The binder covered a largely helical surface of the RNA polymerase sigma-70 region 2 domain-containing protein from a Clostridiaceae bacterium, where hydrophobic side chains lay among glutamates and other polar groups. All structures and binding effects described here came from computation, not experiment.

Target sequence: MNDYERELIKSARNGNVAAYEELIKPHQSRIYSFMFSKCGNEFEASQLTQEVFVKVFESLVSKRVSSSLICYIYRCANEISQQTGCISKEKVLIANM

Starting binder, a 93-residue minibinder: SKELEKDVELLQKMIKTAKTQTGLQYIVILLRKAIVKQLLIEPSEEMEKIIEDFKKTKEKVEKVKTKEDVEEAAKELAEIIERLLKVVRESNN

Modelled complex:
Amino acid sequence: MNDYERELIKSARNGNVAAYEELIKPHQSRIYSFMFSKCGNEFEASQLTQEVFVKVFESLVSKRVSSSLICYIYRCANEISQQTGCISKEKVLIANM
Amino acid sequence: SKELEKDVELLQKMIKTAKTQTGLQYIVILLRKAIVKQLLIEPSEEMEKIIEDFKKTKEKVEKVKTKEDVEEAAKELAEIIERLLKVVRESNN
Repeated sequence: MNDYERELIKSARNGNVAAYEELIKPHQSRIYSFMFSKCGNEFEASQLTQEVFVKVFESLVSKRVSSSLICYIYRCANEISQQTGCISKEKVLIANM
Repeated sequence: SKELEKDVELLQKMIKTAKTQTGLQYIVILLRKAIVKQLLIEPSEEMEKIIEDFKKTKEKVEKVKTKEDVEEAAKELAEIIERLLKVVRESNN
């Protein structure tokens, strides 16, 4: 991990959204592909991917991520894919309300 | 609760740094969680108005295309966050 990534992590932990986006950018397509392989639906894969990165951000700002951010991202992805699988549009609408 | 108050204060700080649709979407999801938490603590007419405005602004975030769109939506989210913070603080007293 280089000094730039270290500063991005520090800034994101303090709630900087732009820093967080830059930090997770290399992982977005891989997490999307993982979710798509689980549900086979573009809309649901997009929603599950977003759920992963929101959970990661929430955990990061609450100081619950103490070690490898990358390992935590993939742990969250695995957990979310197992709990929900493919989710109905009704469940998505309720969760977004 | 005091924990929720801190969460909403953090959202108020975070919205100032959101520069893209994706960043705004993160704020929208986190704000929804805070709104639901406060609604479960103390429902009110102001909370109903906050929810209505949140739904409209959420739709606007989904349609963001330009830097100007981002700035407009961010301003609306900041206003909703501020209103929610006031409600949360009053509820804590």

Each step made two swaps in the parent sequence, the best design up to that point, and was judged against it. Residues belong to the binder unless identified as the target's.

## Step 1: Positions 18 and 27

Methionine in place of Ala18, with leucine in place of Ile27, was predicted to impair binding. Ala18, in a loop, had grazed the target's Val17, while Ile27 on helix 2 rested against it. The variant could not be placed reliably, so crowding around that valine was only a possible cause. Both swaps were dropped.

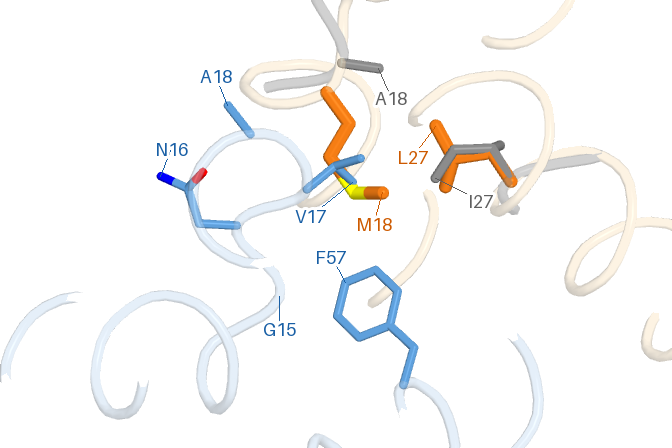
Met18 and Leu27 overlaid on the parent's pose near target Val17 and Phe57, with old side chains gray, new ones orange and target residues blue. Throughout, dashed lines are the polar contacts of just the one model drawn; a bond that most other predictions lack is treated as absent in the text.

## Step 2: Positions 13 and 14

Asparagine in place of Lys13 and glutamate in place of Met14 gave a large predicted loss. On helix 1, Lys13 had only brushed the target's Asn14, but Met14 had lain against its Gly15, Val17 and Phe57. No dependable pose emerged. A charge would probably be costly on that nonpolar patch, and the parent stood.

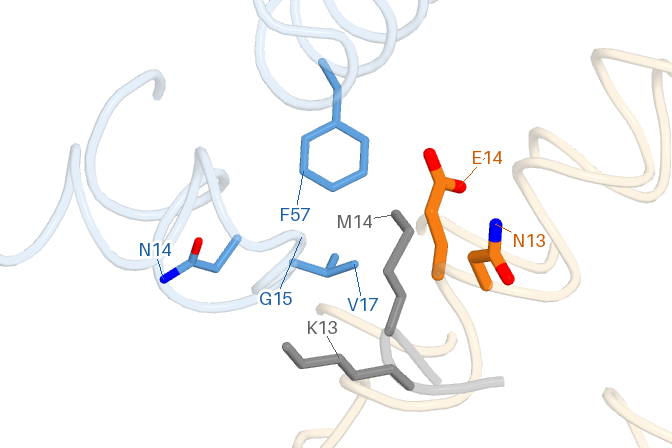
Glu14 and Asn13 with target Asn14, Gly15, Val17 and Phe57.

## Step 3: Positions 18 and 51

Methionine in place of Ala18, now with valine in place of Ile51, came out behind in the prediction and was discarded. Ile51 on helix 3 had made only glancing contact with the target's Met97. The pose was again uncertain, and the shared swap suggested too little room for methionine beside the target's Val17.

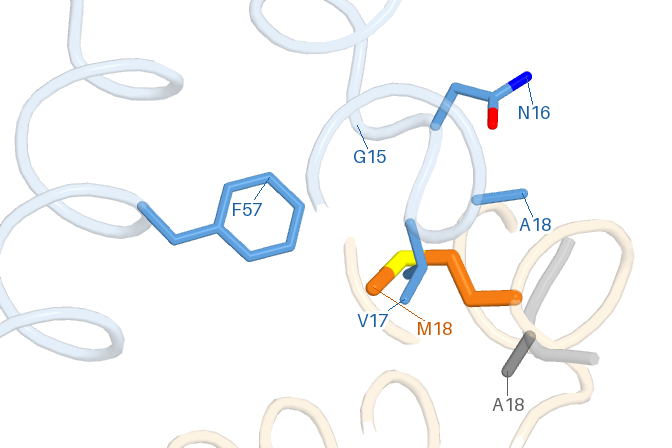
Met18 overlaid on the parent's pose near target Asn16, Val17 and Ala18.

## Step 4: Positions 14 and 19

Glutamine in place of Met14 and arginine in place of Lys19 were predicted to destabilize the complex. Lys19 had no lasting target contact, which made the polar amide at position 14 the likelier cause, although the variant yielded no trustworthy pose. Neither swap was kept.

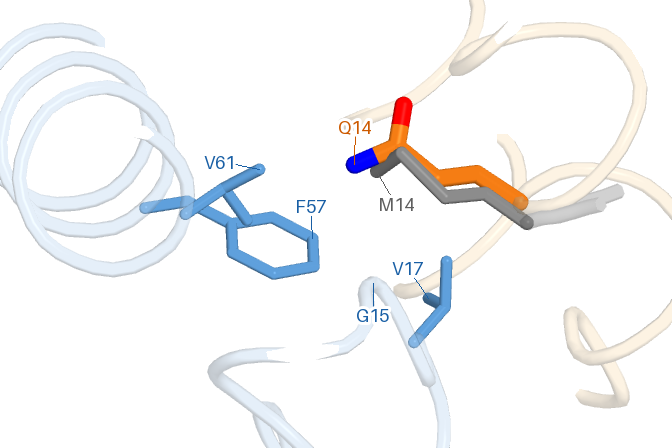
Gln14 with target Gly15, Val17, Phe57 and Val61.

## Step 5: Positions 32 and 58

Lysine in place of Arg32 and serine in place of Lys58 left predicted binding essentially unchanged. Arg32 had leaned on the target's Met97; lysine lay against both that residue and the target's Ile94, hydrogen bonding to their backbones. Position 58 had no steady contact before or after. The added bonds brought no evident advantage, and the parent remained.

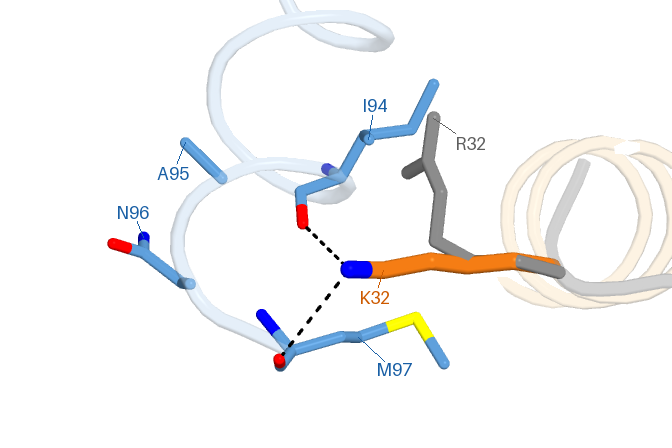
Lys32 with target Ile94 and Met97.

## Step 6: Positions 14 and 33

Leucine in place of Met14, paired with arginine in place of Lys33, produced a predicted loss and was set aside. Lys33 had formed a salt bridge with the target's Glu58. The swaps conserved hydrophobicity and charge, so side-chain shape may have mattered, but no reliable pose was available to show how.

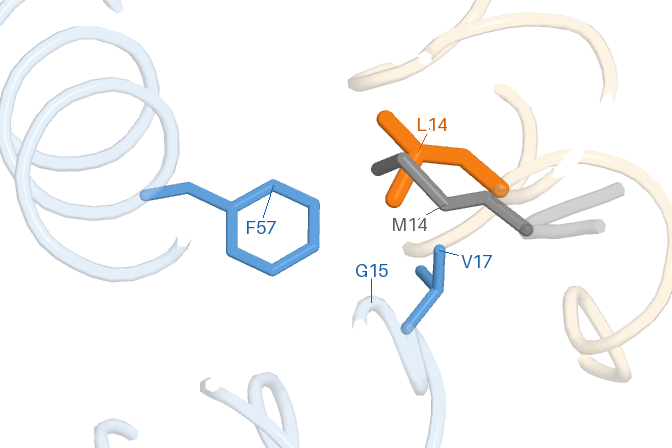
Leu14 with target Gly15, Val17 and Phe57.

## Step 7: Positions 17 and 26

With leucine in place of Thr17 and valine in place of Tyr26, the design came out far behind in the prediction. Thr17 had touched the target's Asn16 and hydrogen bonded to its Val17 backbone. Tyr26 had rested among the target's Tyr20, Phe53, Val54 and Phe57. The pose was unresolved, but leucine lacks a hydroxyl and valine a ring's reach, so either could have contributed. Both were dropped.

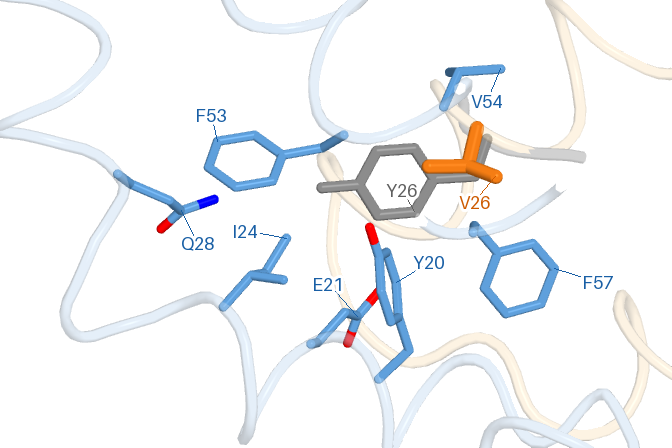
Val26 with target Tyr20, Phe53, Val54 and Phe57.

## Step 8: Positions 32 and 36

Lysine in place of Arg32 and alanine in place of Val36 were predicted to improve binding. Lys32 again met the target's Ile94 and Met97, hydrogen bonding to the former's backbone. Val36 had skimmed the target's Met97, whereas alanine also lightly touched its Glu90, Leu93 and Ile94. The smaller residue perhaps let helix 2 settle closer, though its effect was not isolated. This became the parent sequence.

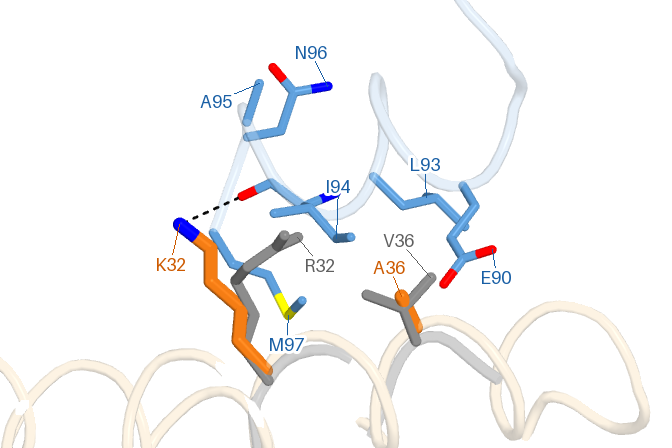
Lys32 and Ala36 with target Glu90, Leu93, Ile94 and Met97.

## Step 9: Positions 32 and 33

Arginine in place of Lys32 and serine in place of Lys33 were predicted to impair binding. Arginine still touched the target's Ile94 and Met97 but lost the backbone hydrogen bond. Serine gave up the salt bridge to the target's Glu58 and contact with its Ile94, hydrogen bonding to its Glu90 instead. That was apparently a poor exchange, and both lysines stayed.

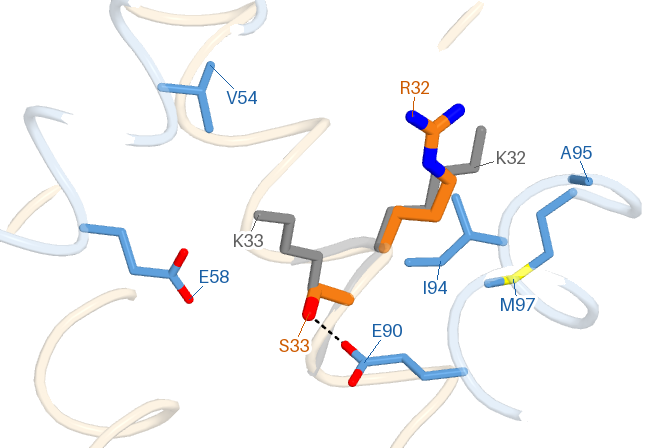
Arg32 and Ser33 with target Glu58, Glu90, Ile94 and Met97.

## Step 10: Positions 20 and 26

Isoleucine in place of Thr20 and leucine in place of Tyr26 came out level in the prediction. Isoleucine replaced a hydrogen bond to the target's Glu21 with simple contact. Leucine kept the target's Tyr20 and Val54 but traded its Phe53 for Phe57, suggesting that a sizable aliphatic group could serve here. The parent was retained.

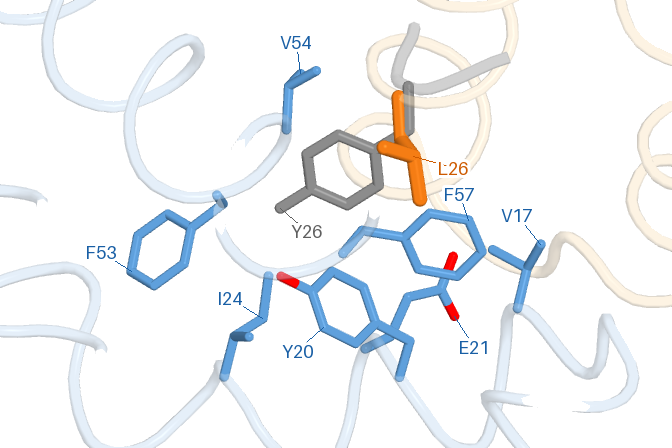
Leu26 with target Tyr20, Phe53, Val54 and Phe57.

## Step 11: Positions 10 and 17

A large predicted loss followed tryptophan in place of Leu10 and methionine in place of Thr17. Leu10 had sat against the target's Val61, where an indole might not fit, and methionine lacked the hydroxyl of Thr17. With no credible pose to distinguish these explanations, both swaps were discarded.

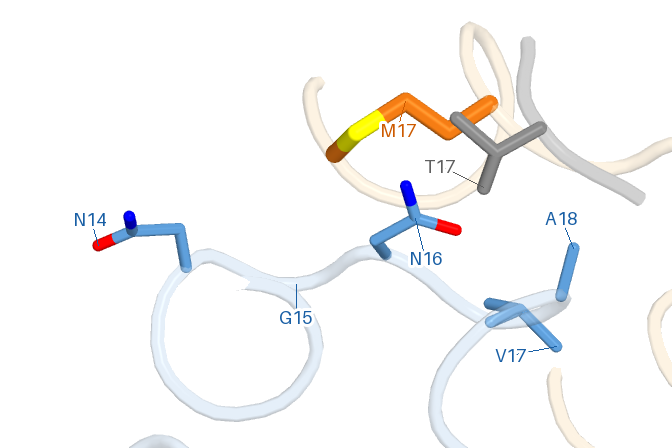
Met17 with target Gly15, Asn16 and Val17.

## Step 12: Positions 39 and 51

Valine in place of Leu39 and valine in place of Ile51 were predicted to stabilize the complex. Leu39 had only grazed the target's Leu93, while the shorter valine nestled against it. Position 51 had no consistent contact in either design. A closer hydrophobic fit at position 39 was plausible but unproven, and both valines entered the parent sequence.

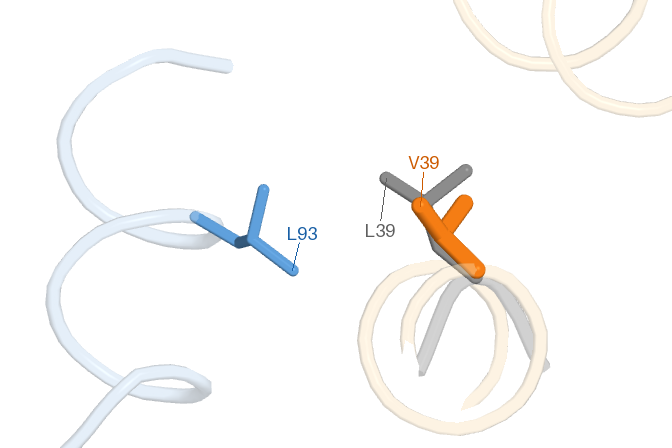
Val39 with target Leu93.

## Step 13: Positions 26 and 37

Phenylalanine in place of Tyr26 and arginine in place of Lys37 made no appreciable predicted difference. Phenylalanine held the target's Tyr20, Phe53 and Val54 and added its Ile24, while arginine lost Lys37's contact with the target's Glu90. The tyrosine hydroxyl seemed dispensable, although opposing effects could have cancelled. Neither swap was adopted.

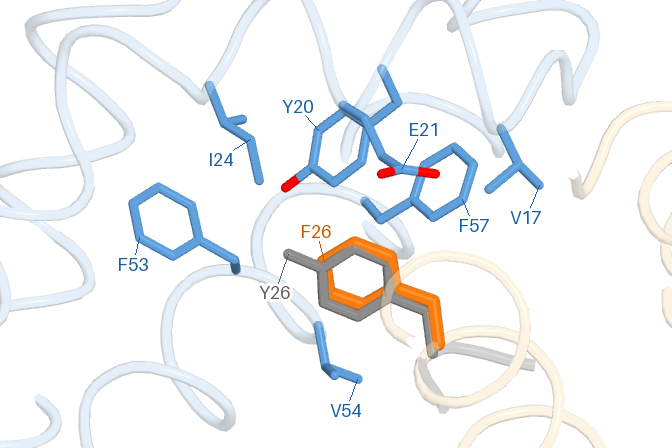
Phe26 with target Tyr20, Ile24, Phe53 and Val54.

## Step 14: Positions 25 and 30

Serine in place of Gln25 and alanine in place of Leu30 were predicted to impair binding severely. Position 25 brushed the target's Gln50 either way. Leu30 had pressed against the target's Val54 and Glu58, which alanine scarcely reached, and Tyr26 lost contact with the target's Tyr20. Reduced packing probably outweighed new hydrogen bonds to the target's Glu21 and Gln28. The parent stood.

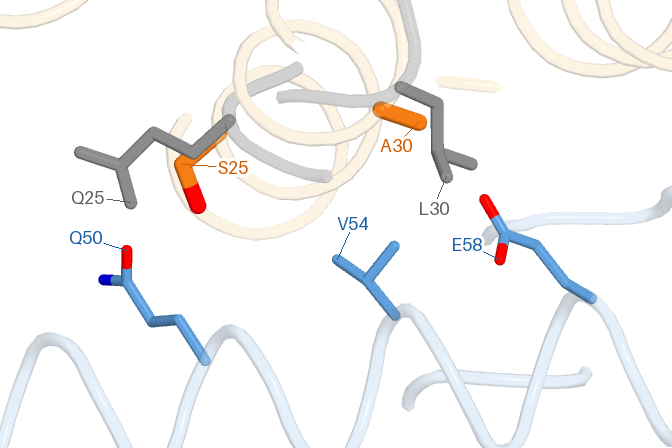
Ala30 and Ser25 with target Gln50, Val54 and Glu58.

## Step 15: Positions 14 and 55

Asparagine in place of Met14 and tryptophan in place of Lys55 came out behind in the prediction. Asparagine hydrogen bonded to the backbones of the target's Gly15 and Val17 but lost its Phe57, and tryptophan lost Lys55's contact with the target's Met97. The binder shifted, separating Leu10 and Thr17 from their former partners. The new bonds apparently did not compensate, and both swaps were dropped.

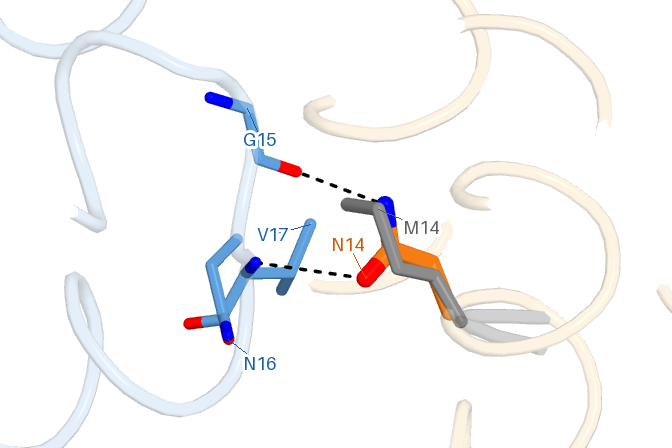
Asn14 with target Gly15, Asn16 and Val17, with the old binder overlaid on the new pose.

## Step 16: Positions 7 and 26

Lysine in place of Asp7 and tryptophan in place of Tyr26 gave a predicted gain. Tryptophan kept the target's Tyr20, Phe53 and Val54 and extended to its Val17, Glu21 and Ile24, probably filling the hydrophobic patch more completely. Asp7 had made no steady contact, whereas lysine just reached the target's oppositely charged Glu58. Either could have helped, and both were carried forward.

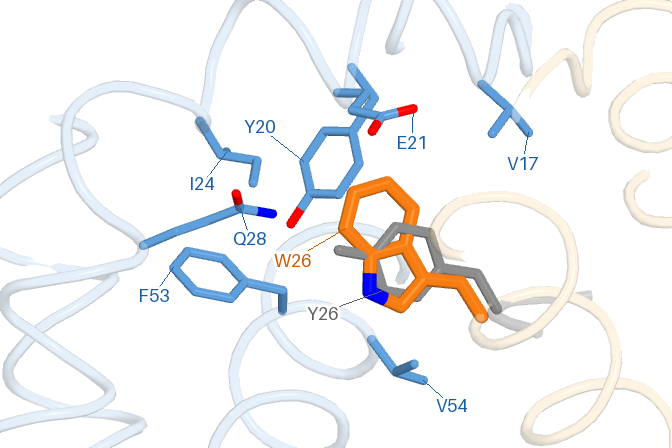
Trp26 with target Val17, Tyr20, Glu21, Ile24, Phe53 and Val54.

## Step 17: Positions 29 and 30

Leucine in place of Ile29 and tyrosine in place of Leu30 were predicted to destabilize the complex greatly. Ile29 had lain against the target's Gln50 and Val54, and Leu30 against its Val54 and Glu58. Tyrosine may have been too bulky, but the pose was too uncertain to tell. The parent was kept.

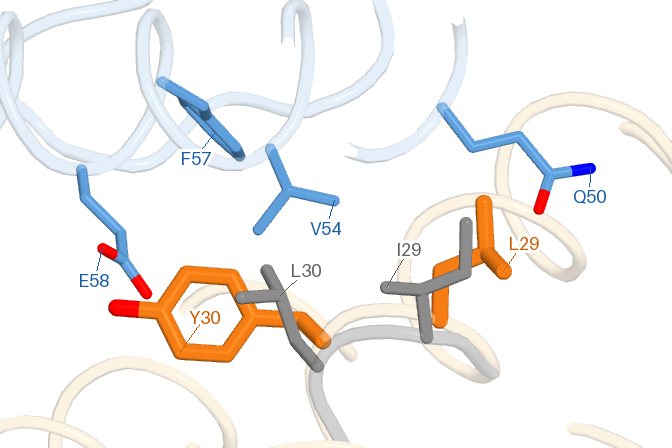
Tyr30 and Leu29 with target Gln50, Val54, Phe57 and Glu58.

## Step 18: Positions 40 and 54

Phenylalanine in place of Leu40 and tyrosine in place of Phe54 were neutral in the prediction. Position 40 lost the target's Lys89, Glu90 and Leu93, position 54 lost a faint touch on its Met97, and Ala36, Lys37 and Val39 also lost contacts. Why this cost so little was unclear. Neither swap was retained.

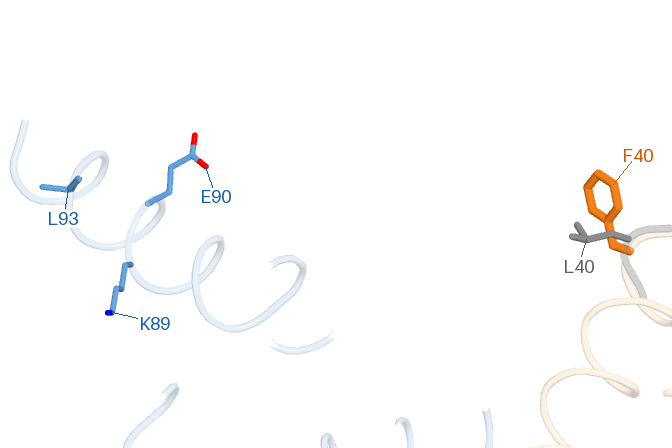
Phe40 with target Lys89, Glu90 and Leu93.

## What the predictions favored

The best design came from step 16 and finished far ahead of the start in the prediction, with a confidently modelled interface. It carried Lys7, Trp26, Lys32, Ala36, Val39 and Val51.

Final sequence: SKELEKKVELLQKMIKTAKTQTGLQWIVILLKKAIAKQVLIEPSEEMEKIVEDFKKTKEKVEKVKTKEDVEEAAKELAEIIERLLKVVRESNN

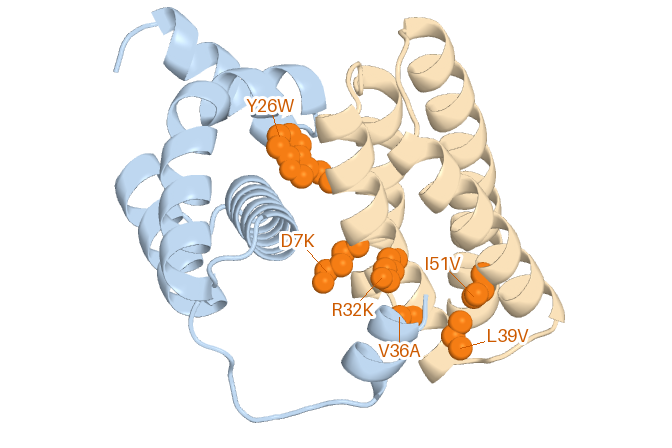
The whole final complex, with the target pale blue, the binder pale orange and side chains that differ from the start as orange spheres.

Because swaps came in pairs, preferences at single positions remained inferences. The predictions favored a large hydrophobic residue at position 26, with tryptophan spanning the target's Tyr20, Ile24, Phe53 and Val54. Around it, they favored Met14 against the target's Val17 and Phe57, Thr17 hydrogen bonded to the target backbone, and medium aliphatic residues at positions 10, 27, 29 and 30. Toward the target's Leu93, Ile94 and Met97, they favored lysines at 32 and 33 and compact residues at 36 and 39.

Changes to avoid, judging by the predicted losses, included polar or branched replacements for Met14, larger hydrophobic residues at 17 or 18, valine at 26, serine at 33, and either alanine or tyrosine at 30. Overall, the models favored closely fitted hydrophobic contact, and extra hydrogen bonds did not appear to make up for its loss.